# A nanobody against a PqqD family protein

The surface covered by this nanobody lay where strands and helices meet on a PqqD family protein from an Omnitrophica bacterium. The strands offered tyrosine rings and backbone hydrogen-bonding groups, while the helices offered leucines and acidic side chains.

Target sequence: MDLSQRYTIDKDKVTYRIIDNEAVILNLDNGYYYSLNEVGTRIWEAIDKQKDLSQILNFLKEEHQLPERQLKSDLMGLVKDLEKEELIGTYEPQQRLAGLHKITA

Starting nanobody: QVQLVESGGGSVQAGGSLRLSCAASGSTFRISTMAWFRQAPGKGREGVAVIQNGRIAYDAVKGRFTISQDNAKNTLYLQMNSLKPEDTAMYYCAAIASLLNPFNVVDPSFYNYWGQGTQVTVSS

This is the structural model for those sequences.
Amino acid sequence: MDLSQRYTIDKDKVTYRIIDNEAVILNLDNGYYYSLNEVGTRIWEAIDKQKDLSQILNFLKEEHQLPERQLKSDLMGLVKDLEKEELIGTYEPQQRLAGLHKITA
Amino acid sequence: QVQLVESGGGSVQAGGSLRLSCAASGSTFRISTMAWFRQAPGKGREGVAVIQNGRIAYDAVKGRFTISQDNAKNTLYLQMNSLKPEDTAMYYCAAIASLLNPFNVVDPSFYNYWGQGTQVTVSS
């Protein structure tokens, strides 16, 4: 897993709400619900803003008094679990740029 | 990696008590959820009791079983009172080490760590 990697949330398959600074996520394909605590919610929001993993890790380091090793482990673990549950997918820059042009038409 | 080791199982007469323990060790960096599951012969694993983020999230045997954990969340307990023959099963400790917490806490597919199990046998 490369820290320059970006992920995206497929809004046709996933919906969420932020309630009391914690995300509640629904996978529309299987009906499963999940929650994230405040740290996980900050990561989720950054993914939704299309930040790469290095940007997200830097953000976490600025906001938390935890060792970088722990923050990186938390980030990588959450990304793995989000992929496993099909809540995020790999962002591919060439494909993403083409989609943006079509959306704004 | 997280390792889970159960203890406290055994054979008791109906009406008796047992206390199960589950010690967690290794990389316990983000255990959010710990649970007891059980499996009777010929059946699937079923949730017995779950603690998620320090709160009891599920309890299938209210009034007879009490789930608890220590302050460090490294040890999970199940106090089993007024045991019945139908409680006979292999009891498993399980954990979710993730920031992503499923609402369906009794689905065993969400648990990434499992102990080897401890047998509880209740004779009539």

Residues are numbered sequentially along each chain, without an antibody numbering scheme. The binder's CDR3 loop made the starting contacts, running alongside target Tyr33 to Ser35 and reaching across to Asp74, Leu78, Asp81 and Glu85. All structures and binding verdicts here were computed, and none was checked by experiment.

## 1. F103M

Binder Phe103 touched target Val24, Tyr33, Tyr34 and Ser35, and formed a backbone hydrogen bond with Tyr33. For F103M, the predicted binding verdict was unfavorable. Methionine kept the hydrogen bond and both tyrosines but lost Val24 and Ser35, suggesting that the broad ring covered this strand surface better.

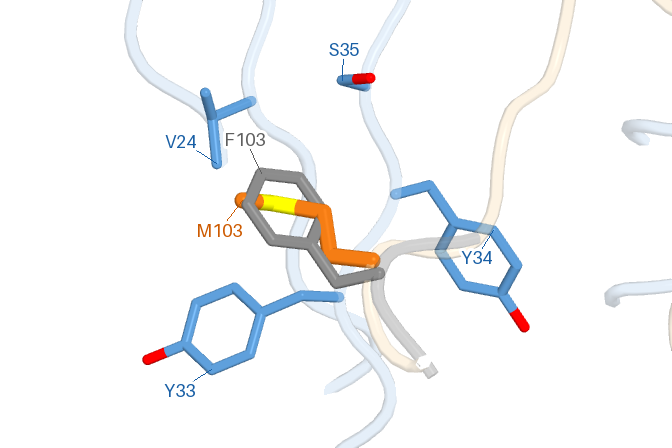
F103M beside target Val24, Tyr33, Tyr34 and Ser35, with the old side chain gray, the new one orange and target residues blue. Here and below, any dashes link polar atoms that lie close in one sampled model; only those that persist from model to model count as bonds in the text.

## 2. N101I, N104F and S109R

In CDR3, Asn101 shared a backbone hydrogen bond with target Ser35, Asn104 had no lasting contact, and Ser109 grazed target Lys84. With all three mutations introduced, predicted binding improved, and this mutant became the best design so far.

Ile101 preserved the backbone bond, and Phe104 lay against target Tyr32. Arg109 formed a salt bridge with target Glu85 and a backbone hydrogen bond to Lys84, while binder Asp107 gained a hydrogen bond to Tyr32. Ring contact and charge pairing plausibly helped, but no single mutation could be credited.

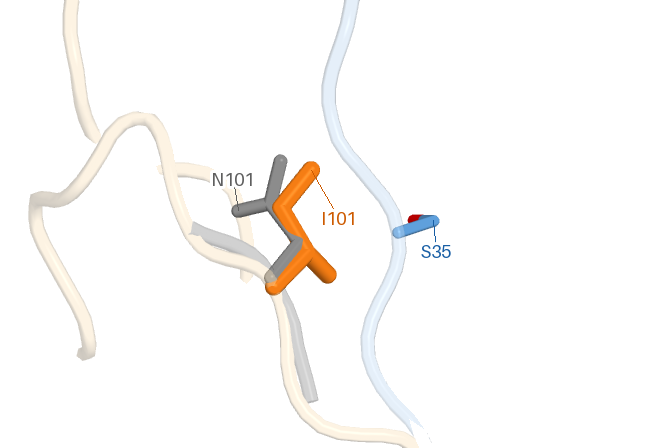
N101I beside target Ser35.

## 3. F103M

In this background, binder Phe103 touched target Tyr33, Tyr34 and Ser35, with its backbone bonded to Tyr33. Swapping in methionine left an about equally good predicted binder, and the mutation was not kept. All these contacts survived, and there was no Val24 contact to lose, which may explain the tolerance.

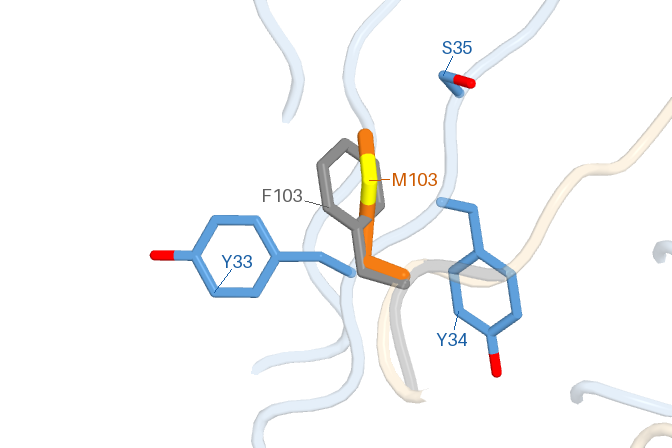
F103M beside target Tyr33, Tyr34 and Ser35.

## 4. L99R

Binder Leu99 rested against Leu78 on a target helix. The L99R mutant was predicted to engage the target far less strongly than the best design so far. It could not be placed reliably, so its contacts were unknown. A long, charged side chain probably suited this nonpolar spot poorly.

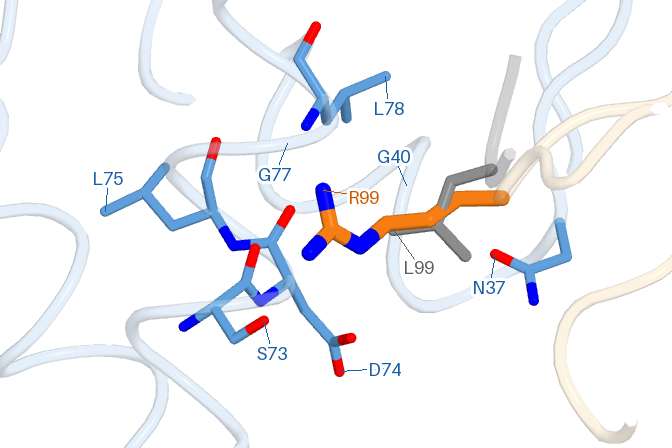
L99R laid onto the earlier design's pose, near target Asn37, Gly40, Asp74 and Leu78.

## 5. D107L

Asp107 in CDR3 was hydrogen-bonded to target Tyr32. The predicted effect of D107L was favorable, and it was carried forward. Leucine replaced the bond with nonpolar contact against the same tyrosine. Covering the ring may have been worth more than a hydrogen bond for which water could compete.

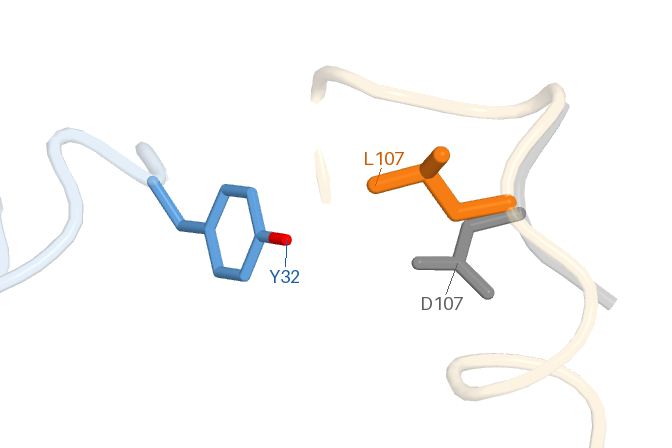
D107L beside target Tyr32.

## 6. P102F

Binder Pro102 sat against target Tyr34. P102F gave a far looser predicted binder than the best design so far. Phenylalanine touched Tyr34 and Glu85, and binder Ile101 gained contact with Ser35. However, binder Leu99, Leu100 and Phe110 lost target Asp74, Glu85 and Tyr34, respectively. These scattered losses suggested that replacing the compact, rigid proline had shifted the loop.

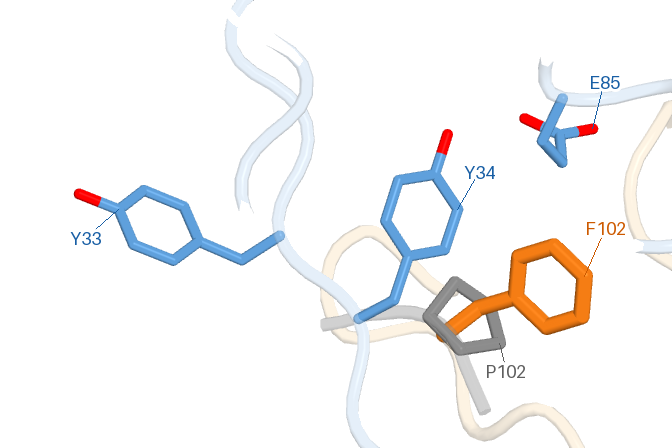
P102F beside target Tyr33, Tyr34 and Glu85.

## 7. L99S

Binder Leu99 now touched both Asp74 and Leu78 of the target. For L99S, the computed verdict was unfavorable. Serine retained only Leu78 and was probably too small and polar to cover the helix. Together with L99R, this pointed to a preference for a medium-sized nonpolar residue.

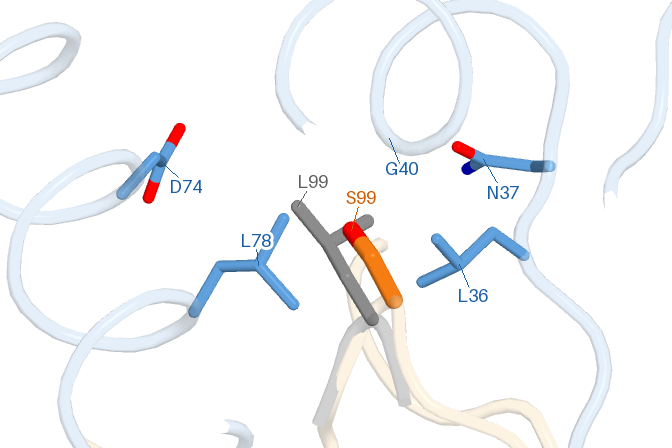
L99S near target Leu36, Asn37, Gly40, Asp74 and Leu78.

## 8. F103M

Binder Phe103 again lay along target Tyr33, Tyr34 and Ser35. With methionine introduced, predicted binding stayed about the same, and phenylalanine was retained. The Ser35 contact disappeared, but both tyrosine contacts and the backbone bond to Tyr33 remained, apparently enough in this background.

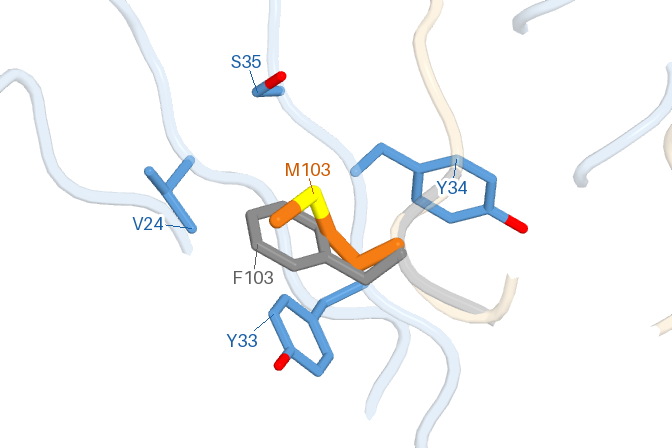
F103M beside target Val24, Tyr33, Tyr34 and Ser35.

## 9. S32N

Ser32, in the binder's CDR1, had no persistent target contact. Swapping in asparagine left predicted binding essentially unchanged, and the mutation was not adopted. Asparagine made no lasting contact either, as expected for a position away from the interface.

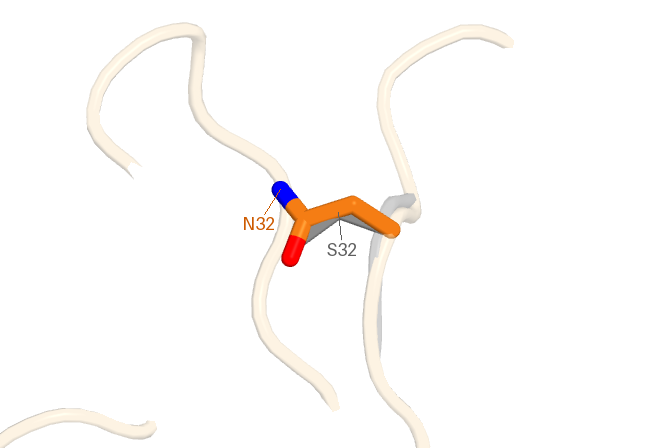
S32N, with no target residue close enough to be drawn.

## 10. I101N, R109D and F110Y

Binder Ile101 made the backbone bond to target Ser35. Arg109 touched target Tyr32, bonded to Lys84 and paired with Glu85, while Phe110 contacted Tyr32, Tyr34 and Glu85. The triple mutant was predicted to engage the target far less strongly than the best design so far, and no dependable bound structure emerged. An aspartate near Glu85 could have turned attraction into repulsion, but the mutations' effects were inseparable.

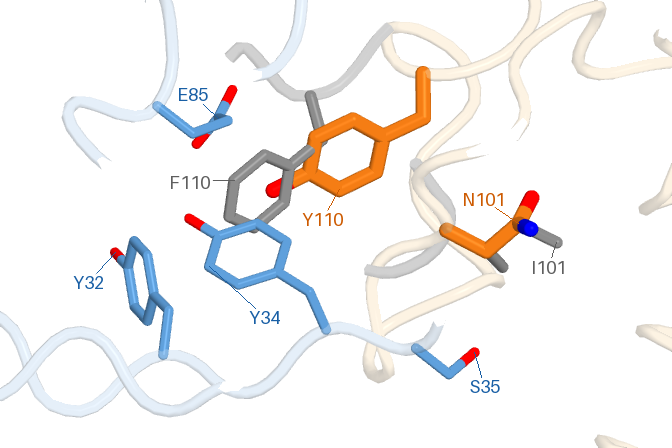
I101N and F110Y beside target Tyr32, Tyr34, Ser35 and Glu85.

## 11. L100F

Binder Leu100 nestled between the target's strand and helix, among Tyr34, Leu36, Asp81, Leu82, Glu85 and Leu87. The predicted effect of L100F was strongly unfavorable. Phenylalanine kept every neighbor and added Leu78, and binder Leu99 gained target Gly40. The contacts alone did not explain the decline, although the ring may have crowded a pocket suited to leucine.

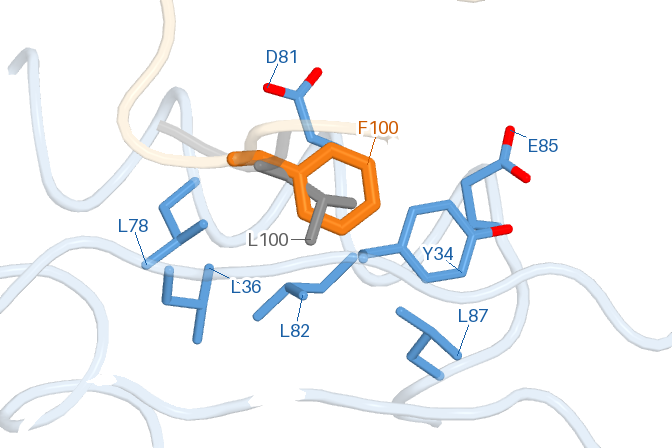
L100F among target Tyr34, Leu36, Leu78, Asp81, Leu82, Glu85 and Leu87.

## 12. F104Q

Binder Phe104 touched only Tyr32 of the target. F104Q gave a tighter predicted binder and became the best design so far. Glutamine kept Tyr32, added contact with Tyr33, and hydrogen-bonded to the target backbone at Gly31 and Tyr33. Its amide, which can both donate and accept hydrogen bonds, probably satisfied backbone groups that a phenyl ring could not.

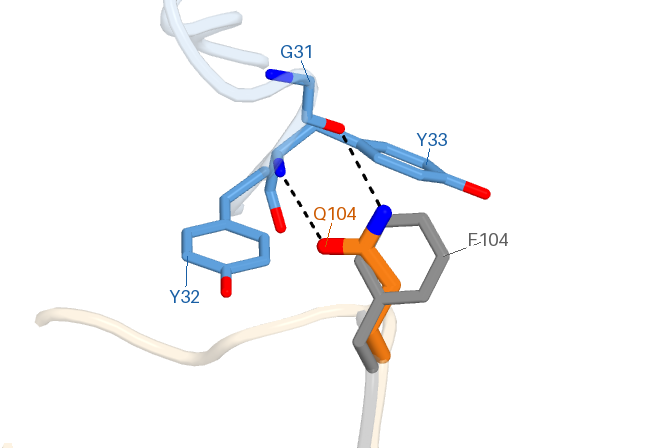
F104Q beside target Gly31, Tyr32 and Tyr33.

## 13. F103N

Binder Phe103 now reached target Val24 again, as well as Tyr33, Tyr34 and Ser35. For F103N, the predicted verdict was unfavorable. Asparagine held only Tyr33, including the backbone bond, and binder Gln104 lost both its contact and its hydrogen bond with that residue. A large nonpolar side chain here seemed to cover the strands and steady its neighbor.

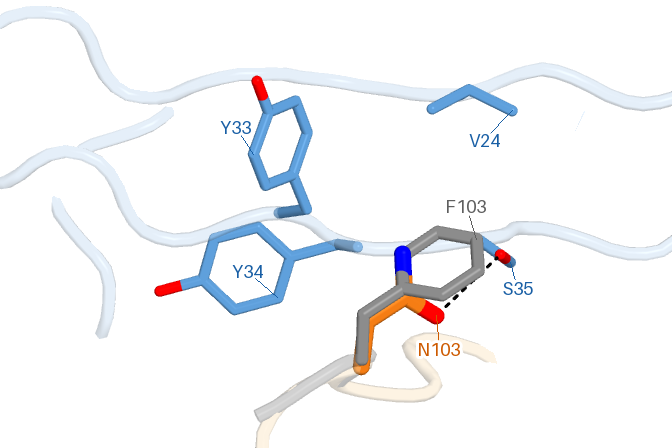
F103N beside target Val24, Tyr33, Tyr34 and Ser35.

## 14. R30M, L100R and P102R

Arg30 in CDR1 formed a salt bridge with target Asp74, binder Leu100 filled the leucine-lined pocket, and Pro102 rested on target Tyr34. With these three mutations introduced, predicted binding weakened greatly, and the binder's placement became uncertain. Burying charge in the pocket was a plausible cause, but removing the salt bridge or the proline could also have contributed.

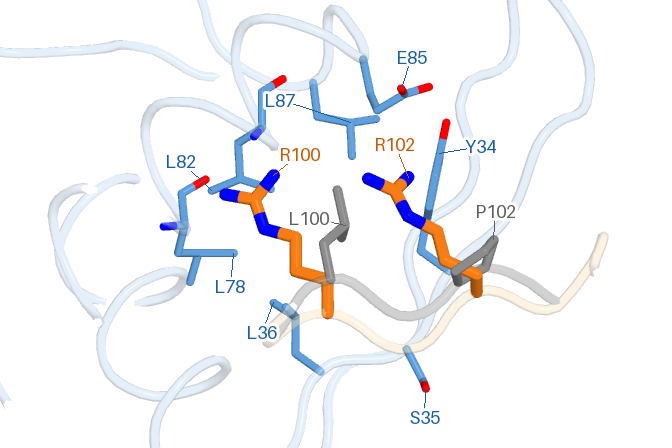
L100R and P102R laid onto the earlier design's pose, near target Tyr34, Leu36, Leu82, Glu85 and Leu87.

## 15. L100E

Binder Leu100 was enclosed by target Tyr34, Leu36, Leu82 and Leu87, with Asp81 and Glu85 alongside. Swapping in glutamate left a far weaker predicted binder, with no trustworthy bound arrangement. A carboxylate would probably have to shed water to enter this pocket, and would meet like charges there.

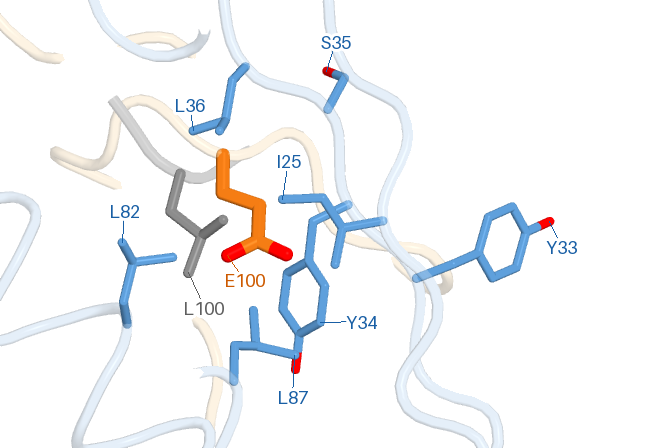
L100E laid onto the earlier design's pose, near target Tyr34, Leu36, Leu82 and Leu87.

## 16. P102I, R109D and F110K

Binder Pro102 touched target Tyr34, Arg109 contacted Tyr32 and paired with Glu85, and Phe110 touched all three. This mutant was predicted to engage the target less strongly than the best design so far.

Ile102 contacted Tyr34 and Glu85, and Asp109 made only a backbone hydrogen bond to target Lys84. Lys110 took over the Glu85 salt bridge and kept Tyr32 but lost Tyr34. Binder Ile101 gained contact with Ser35, whereas Phe103 lost its backbone bond to Tyr33, and Gln104 lost its Gly31 bond and Tyr33 packing. The replacement salt bridge apparently could not offset the loosened strand pairing, though no one mutation could be blamed.

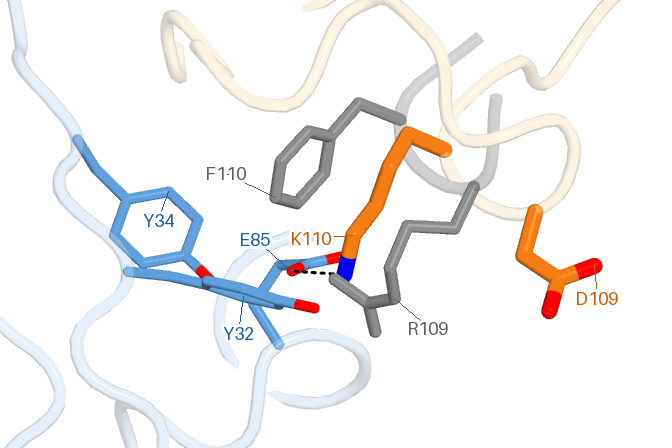
F110K and R109D beside target Tyr32, Tyr34 and Glu85.

## 17. F103L, Q104L and F110E

Binder Phe103 covered target Val24 and Tyr33 to Ser35, Gln104 bonded to the Gly31 and Tyr33 backbone, and Phe110 touched Tyr32, Tyr34 and Glu85. The combined predicted effect of F103L, Q104L and F110E was strongly unfavorable. Leu103 lost Val24 and Ser35, while Leu104 lost both hydrogen bonds and touched only Tyr32. Glu110 gave up the tyrosine contacts and placed negative charge near Glu85. Any of these changes might have contributed.

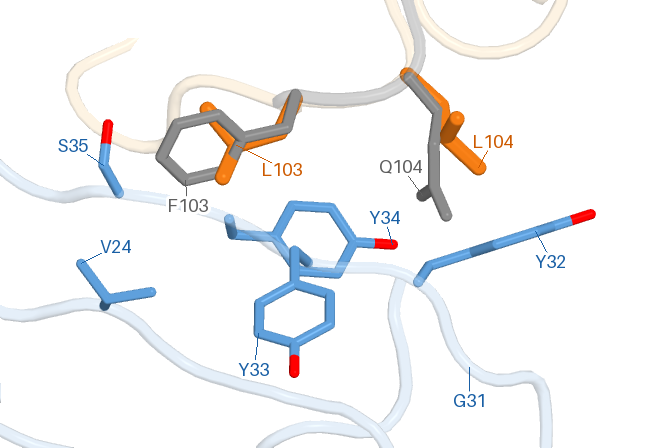
F103L and Q104L beside target Val24 and Gly31 to Ser35.

## What the target wants

The best design overall was mutant 12, which differed from the start by N101I, N104Q, D107L and S109R. It was predicted to bind far better than the starting nanobody, with a confidently modelled interface.

Final nanobody: QVQLVESGGGSVQAGGSLRLSCAASGSTFRISTMAWFRQAPGKGREGVAVIQNGRIAYDAVKGRFTISQDNAKNTLYLQMNSLKPEDTAMYYCAAIASLLIPFQVVLPRFYNYWGQGTQVTVSS

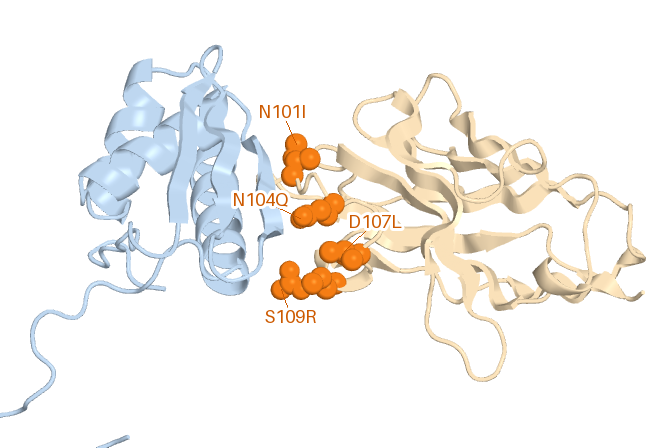
The final complex, with the target pale blue, the binder pale orange and side chains that differ from the start as orange spheres.

On the helical side, the predictions favored binder Leu100 in the pocket formed by target Tyr34, Leu36, Leu82 and Leu87, with Leu99 against Leu78. Along the strand, they favored backbone pairing from binder positions 101 and 103, compact Pro102, and a large nonpolar residue at 103, where phenylalanine was more dependable than methionine. Gln104 suited the target backbone at Gly31 and Tyr33, and Leu107 suited the Tyr32 ring.

The best design also placed Phe110 against target Tyr32 and Tyr34, and met target Asp74, Asp81 and Glu85 with binder Arg30, Ser98 and Arg109, although none of these was tested alone. The predictions argued against charge or an aromatic ring at binder position 100, arginine or serine at 99, phenylalanine at 102 and asparagine at 103. Less certainly, because the evidence came from combined mutations, they disfavored acidic residues at 109 and 110, close to target Glu85.